Single replacements in a minibinder against an Aliamphritea STAS/SEC14 protein

The target was a STAS/SEC14 domain-containing protein from Aliamphritea.

Target sequence: MFALLPQSEASIYGFKITGKLSLDDEKTMIHLLNDGIADYGKVRVLVDIDDYTGASATALWEDLKWMSSHITAVERLAIVVDSEALAWLIRQDARIAKYVGVEEKHFMPADTDSAWDWLTAD

Starting minibinder: MRLEEYAPAGFFGGVFVPLDAIDDDAGDPAAERFRRLSRRYLRILESGSEADLRAFIRDVAAQ

This is the structural model for those sequences.
């Protein structure tokens, strides 16, 4: 399940993912981000992972294809998830994301306001 | 932590999902391609190789 978060504005897009990520959810998210890139040239993204139980392989493949094709348009990526294992992985991923111009950060749910602040800051 | 037990949704969403939480159809080529590319990405994550990352992005974008 997927929802566009109400804090989204201008080039900043927040998505909440609950339970399983479907292909239809992924396509909707991609459509919104494509519109943002067309309007602003670059986007900043927050993904709030809540009660995540899985994803379709096809949705994940489409996600990987979209990101690989649009990597230079993604400035900042904030991941909000309550998991120390994923936090560690995200921090390792952030180290290589810099090579391609993406700032990536993990936030615990209690720090969600800080994630929005970080995405809004210059 | 066992990196091989996860698949990256790493660039978009920055989310790594456990392999046993991925739902796919038997024999679906997209699922097999995703799993193969996930293992490749995890090796890049371990090596920290900029060149391998750029090659990965190019190869995935071309599909």
């Amino acid at each position: 399940m997927f929802a566009l978060l109400p804090q989204s504005e201008a080039s900043i897009y927040g998505f909440k993912i609950t339970g399983k990520l479907s292909l239809d959810d992924e396509k909707t998210m991609i459509h919104l981000l494509n519109d943002g890139i067309a309007d602003y040239g670059k986007v900043r993204v927050l993904v709030d992972i809540d009660d995540y139980t899985g994803a379709s392989a096809t949705a994940l493949w489409e996600d990987l294809k979209w990101m690989s094709s649009h990597i230079t348009a993604v400035e900042r990526l904030a991941i909000v998830v309550d998991s120390e294992a994923l936090a560690w992985l995200i921090r390792q991923d952030a180290r290589i994301a810099k090579y391609v111009g993406v700032e990536e950060k993990h936030f615990m749910p209690a720090d969600t306001d800080s994630a929005w602040d970080w995405l809004t800051a210059d | 932590m066992r990196l091989e037990e996860y698949a990256p949704a790493g660039f978009f969403g920055g989310v790594f999902v456990p392999l046993d939480a991925i739902d796919d159809d038997a024999g679906d080529p997209a699922a097999e391609r995703f799993r193969r590319l996930s293992r490749r990405y995890l090796r890049i994550l371990e090596s920290g190789s900029e060149a391998d990352l750029r090659a990965f992005i190019r190869d995935v974008a071309a599909q």

All structures here were generated by a model and all effects on binding were predicted from them, so nothing was measured.

The first design made the binder replacement A21Q and ranked about level with the starting sequence. A21 sat in a loop and formed a backbone-to-backbone hydrogen bond with target A55. Glutamine kept that bond, which needs no particular side chain, and also reached target T53. Elsewhere, binder A9 and F11 picked up hydrophobic contacts. These additions brought no clear benefit, so the starting sequence remained the baseline, meaning the best design so far and the one on which the next replacement was made.

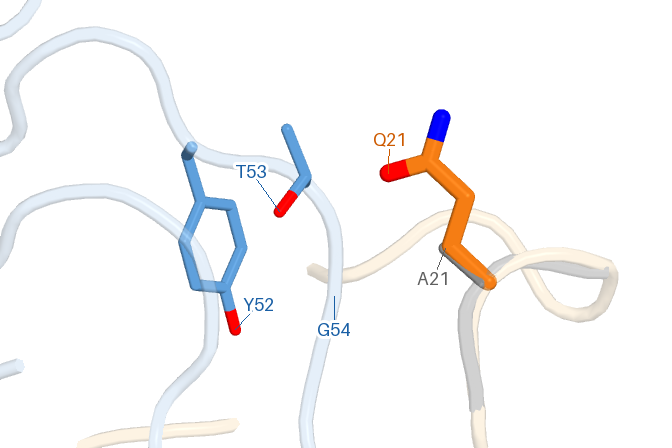
Binder A21Q beside target Y52, T53 and G54, with the old side chain in gray, the new one in orange and target residues in blue. These views use one predicted model apiece and draw its polar contacts as dashes; only those that persist from model to model count as bonds in the text.

With L37E, in the binder's first helix, predicted affinity increased. Leucine had lain against target W61 and L64, whereas glutamate touched only W61 and formed no new salt bridge or hydrogen bond with the target. The contacts therefore did not explain the gain. One possibility is that the position was partly exposed, so that glutamate could rest its methylene groups on the tryptophan while keeping its charge in water. L37E was carried forward into the baseline.

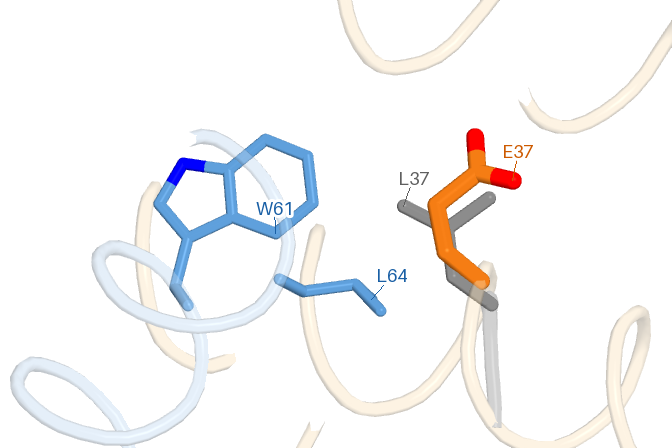
Binder L37E with target W61 and L64.

F11H left the ranking essentially where the L37E baseline had it. In the binder's long loop, F11 had touched target M67 and L77 while its backbone hydrogen-bonded to target D63. Histidine kept the backbone bond and added a side-chain bond to D63, but gave up both hydrophobic contacts. The polar gain may have roughly offset the lost packing. Phenylalanine stayed.

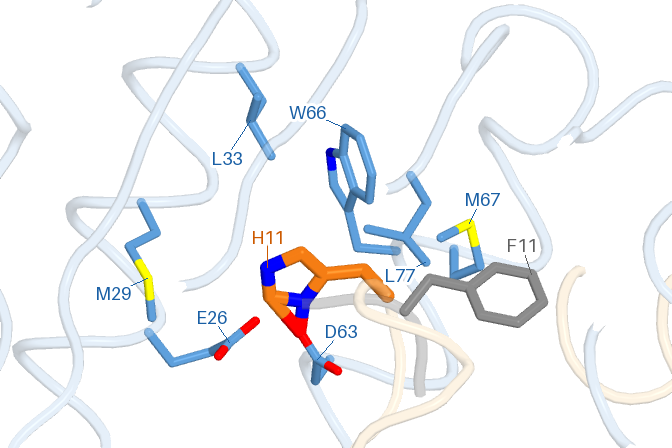
Binder F11H among target residues including M29, L33, D63, M67 and L77.

The design with I22V was predicted to bind more tightly. Valine at this binder loop position met the same target residues as isoleucine, A57 and L60, with one carbon fewer. Farther back along the loop, binder G14 gained a backbone hydrogen bond to target D93, and binder G10 lost one to target D63. The smaller branched side chain may have let the loop settle a little differently while preserving its hydrophobic contact. The baseline now carried L37E/I22V.

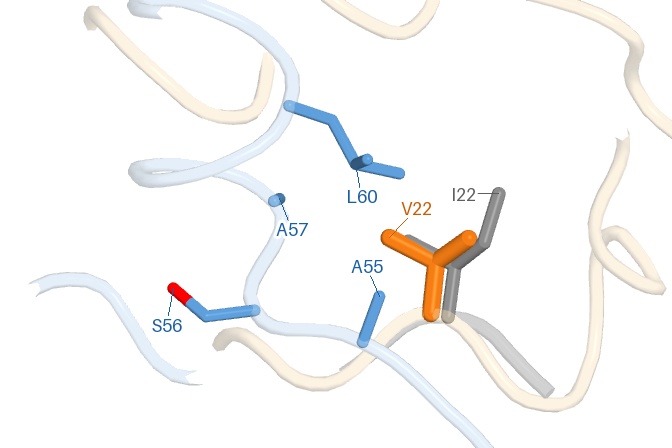
Binder I22V next to target A55, S56, A57 and L60.

E50L, in the binder's second helix, gave a poorer predicted binder. Both glutamate and leucine leaned on target Y99, but the surroundings shifted. Binder L53 lost its own contact with Y99, and binder L45 and F11 lost target D93 and M29, respectively, although binder G10 and F12 made new contacts. Leucine can look like a natural partner for a tyrosine ring, yet this site may have been exposed enough to suit a charged residue better. The replacement was dropped.

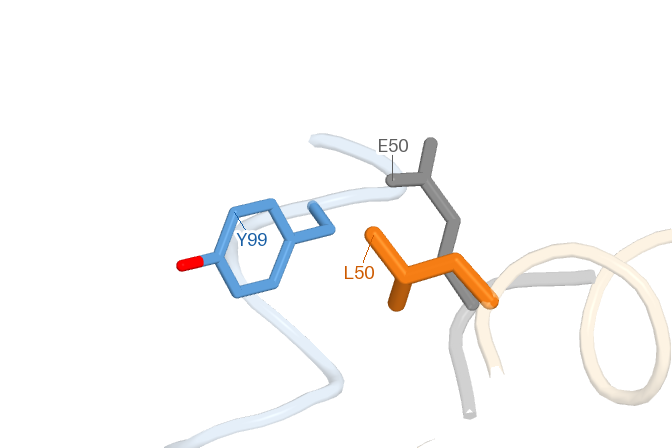
Binder E50L alongside target Y99.

Lengthening an acidic loop residue with D23E made no real difference to predicted affinity. Binder D23 had formed a salt bridge with target K20 and backbone hydrogen bonds with target A55 and A57, and glutamate reproduced all of them. Lysine is long and flexible, which probably helped the charge pair absorb an extra methylene group. The baseline kept D23.

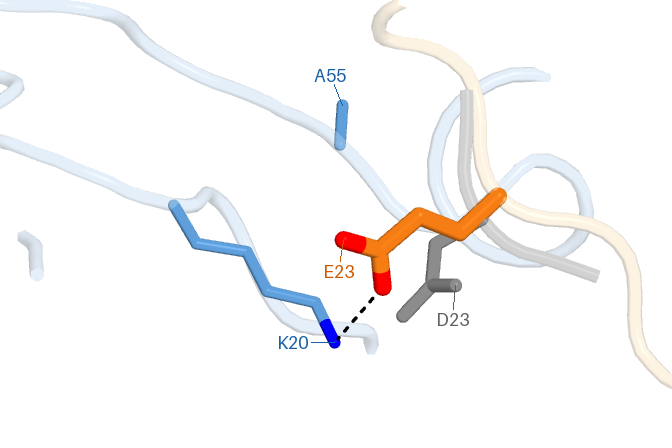
Binder D23E with target K20 and A55.

Y41G made the design less likely to bind, by the model. From the first helix, binder Y41 had hydrogen-bonded to target D93 and laid its ring against target I96. Glycine had no lasting contact with the target, and binder F11 also came away from target M29, L33 and V45. Losing both of the tyrosine's interactions was the simplest explanation, perhaps compounded by glycine's low helix propensity. Y41 was retained.

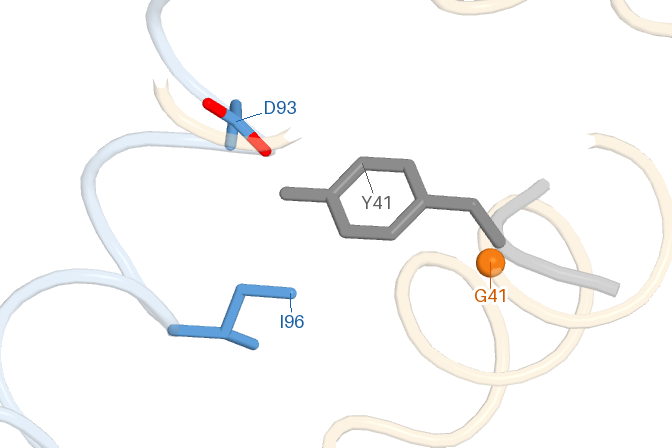
Binder Y41G opposite target D93 and I96.

Y41F, at the same position, also ranked lower than the baseline. Phenylalanine preserved the ring contact with target I96 but had no hydroxyl to offer target D93, and binder F11 lost its backbone bond to target D63. This was a cleaner comparison than glycine, since the side chains differed by just one oxygen. Together, the two designs suggested that a ring alone was not enough and that the hydrogen bond to the aspartate mattered. Tyrosine again stayed.

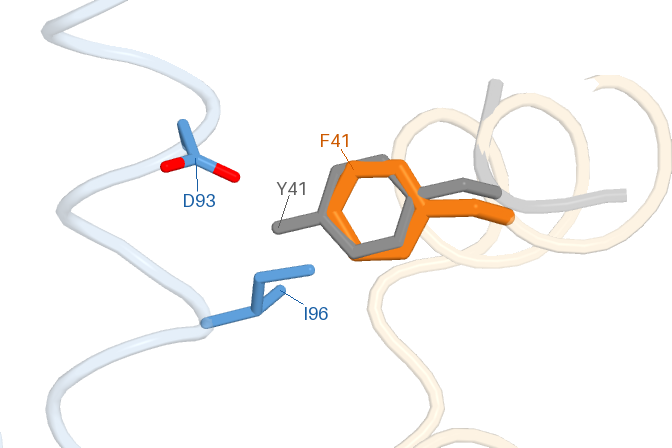
Binder Y41F with target D93 and I96.

Predicted affinity decreased with L45K, one turn farther along the first helix. Binder L45 had rested against target Q92, D93 and I96. Lysine kept those neighbours and added a hydrogen bond to the backbone of target L89, but made no salt bridge with D93. Meanwhile, binder G14 lost its bond to D93, and binder F11 lost target L33 and V45. The cost of partly burying a charge, along with the disturbed loop, may have outweighed the new bond. Leucine was kept.

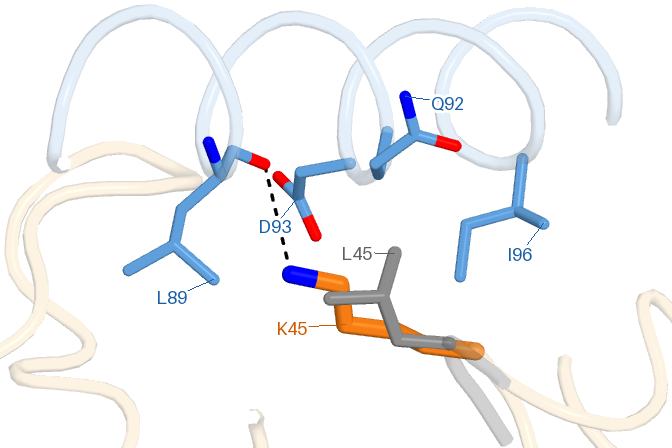
Binder L45K surrounded by target L89, Q92, D93 and I96.

The F12Y design was about as likely to bind as the baseline, by the model. In the binder loop, F12 had touched only target M67. Tyrosine reached target L64, M67, S68 and I71 and hydrogen-bonded to S68. The richer set of contacts did not account for the flat result, though a hydroxyl entering an interface gives up bonds to water and may only break even. F12Y was not adopted.

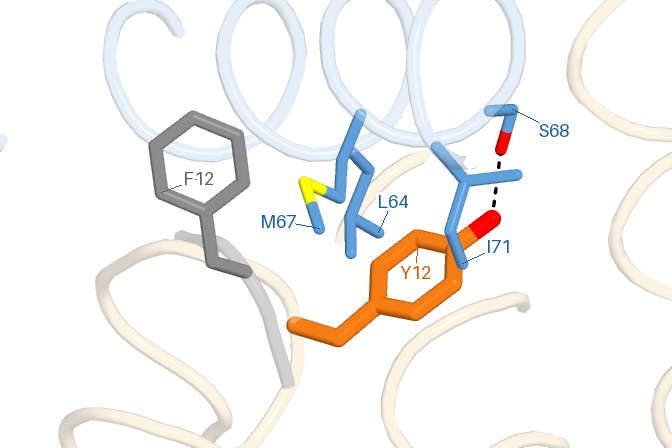
Binder F12Y near target L64, M67, S68 and I71, with the old binder superimposed on the new pose.

V17Y was predicted to bind more weakly. Valine in the binder loop had contacted target Y52, and tyrosine extended from there to target G54, A55 and L60. Nothing in those contacts showed a clear penalty. The ring did enter the region where binder residues 21 to 23 met target A55 and L60, so crowding or loop strain was a plausible cause. The baseline kept valine.

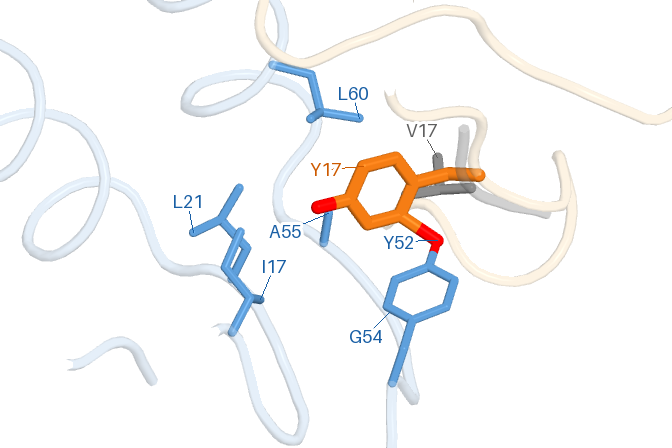
Binder V17Y with nearby target residues including Y52, G54, A55 and L60.

R33V, in the first helix, produced no appreciable change in rank. Binder R33 had touched target W61 without forming a salt bridge to the target, and valine touched the same tryptophan. Neither the charge nor the length of arginine seemed necessary for that contact. With no advantage to valine, R33 remained.

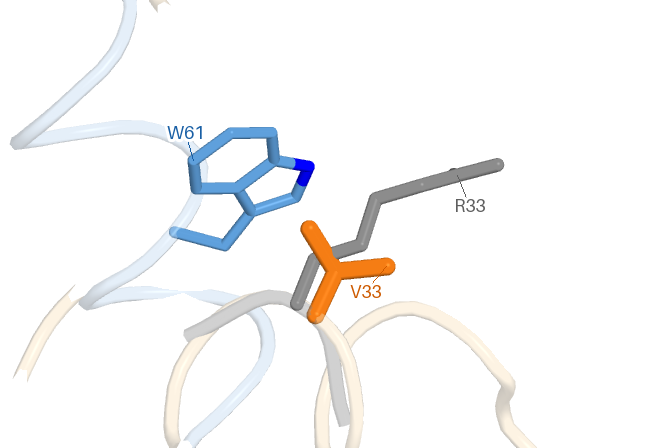
Binder R33V beside target W61.

Predicted affinity held steady with E50D. Aspartate in the binder's second helix maintained the contact with target Y99, and the rest of the interface was undisturbed. Set beside the lower rank of E50L, this suggested that an acidic or at least polar character mattered more here than side-chain length. E50 stayed in the baseline.

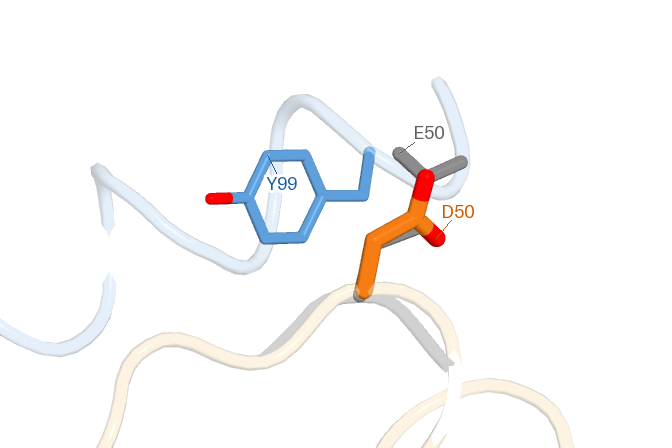
Binder E50D alongside target Y99.

F34S gave a far poorer predicted binder. The ring of binder F34 had projected from the first helix across target A57, L60 and W61, a hydrophobic patch on a target helix. Serine reached only W61, and a regained backbone bond from binder G10 to target D63 did not compensate. Replacing a large ring with a small polar group probably left much of that patch unfilled. The replacement was discarded.

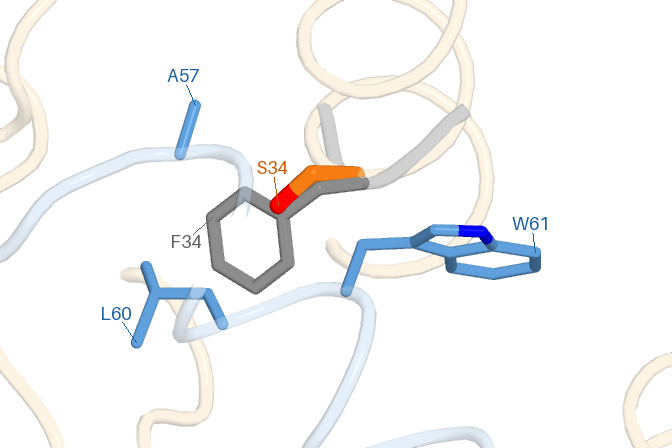
Binder F34S facing target A57, L60 and W61.

Reversing a charge near the binder's N-terminus with E4K left predicted affinity much the same. Neither glutamate nor lysine at this loop position made a persistent contact with the target, so the charge presumably had little to act on. Binder V15 gained a contact with target V47, but that had also appeared with D23E, V17Y and R33V and seemed unspecific. E4 was left in place.

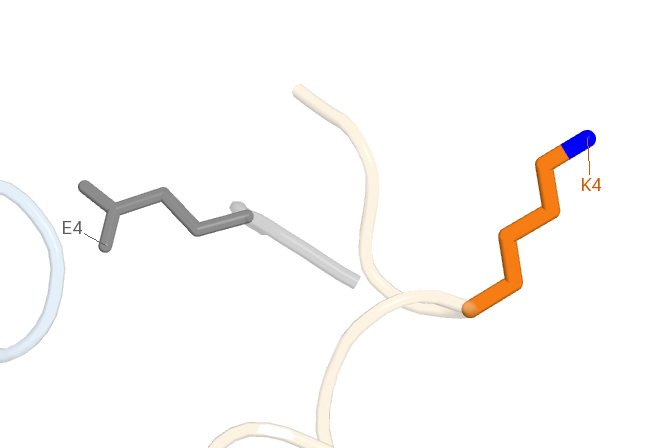
Binder E4K, with the old binder superimposed on the new pose and no target residue near enough to draw.

L53M ranked on a par with the baseline. From the second helix, binder L53 had nestled against target I96, Y99 and V100. Methionine held on to I96 and V100 but not Y99, and binder Y41 lost its contact with I96. A flexible hydrophobic residue of similar size apparently filled the site well enough despite those losses. Leucine was retained.

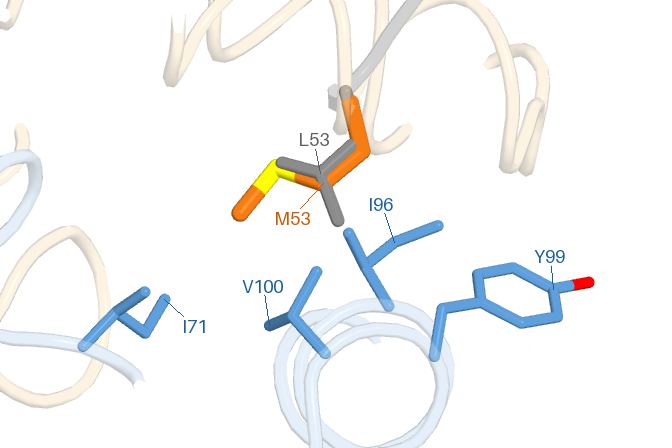
Binder L53M among target I71, I96, Y99 and V100.

With F34G, the design was predicted to bind more weakly. Where the binder's phenylalanine had covered target A57, L60 and W61, glycine only grazed A57, W61 and L64. Binder D23 also lost its backbone bond to target A57, and binder A30 lost contact with W61. Both replacements at position 34 pointed to a need for hydrophobic bulk, although the contacts did not show why serine had cost more than glycine. F34 stayed.

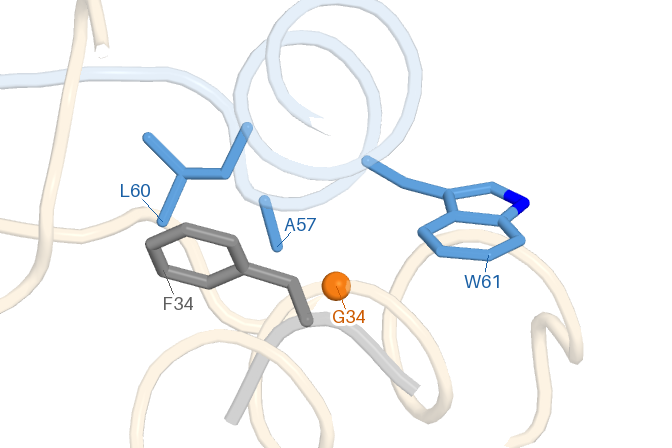
Binder F34G opposite target A57, L60 and W61.

The best design overall was L37E/I22V. It ranked far higher than the starting minibinder, and its interface was predicted with confidence.

Final sequence: MRLEEYAPAGFFGGVFVPLDAVDDDAGDPAAERFRRESRRYLRILESGSEADLRAFIRDVAAQ

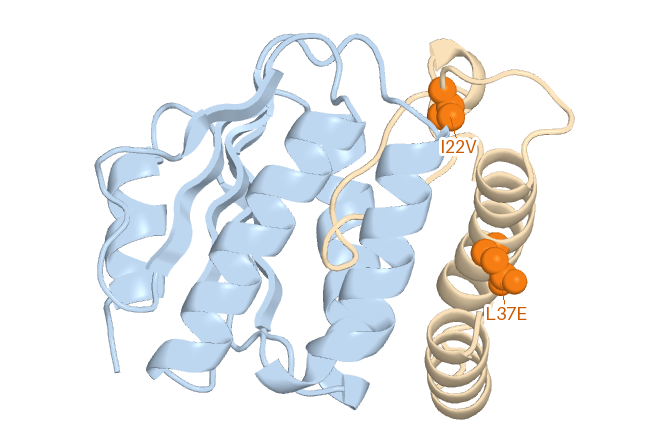
The whole final complex, with the target in pale blue, the binder in pale orange and the side chains of binder V22 and E37 as orange spheres.

Taken together, the predictions favored a binder that covered the hydrophobic faces of the target's helices and supplied a few well-placed polar groups. The clearest preferences lay in the binder's first helix: a large hydrophobic ring at 34 over target A57, L60 and W61, a tyrosine at 41 to bond with target D93 while touching I96, and leucine over lysine at 45. Glutamate was preferred to leucine at 37, beside target W61. In the second helix, binder position 50 suited either acidic residue next to target Y99, and 53 accepted leucine or methionine.

In the binder loop, the predictions favored compact valines at 17, against target Y52, and at 22, against target A57 and L60. Either acid at binder position 23 paired with target K20 and kept the backbone bonds to target A55 and A57. Binder positions 4, 11, 12, 21 and 33 each tolerated the one alternative tried. The changes to avoid, by the model, were shrinking binder F34, removing the hydroxyl of Y41, or placing lysine at 45, leucine at 50 or tyrosine at 17. Extra contacts alone were a poor guide to predicted affinity, since neither favorable replacement gave its own side chain a new partner on the target.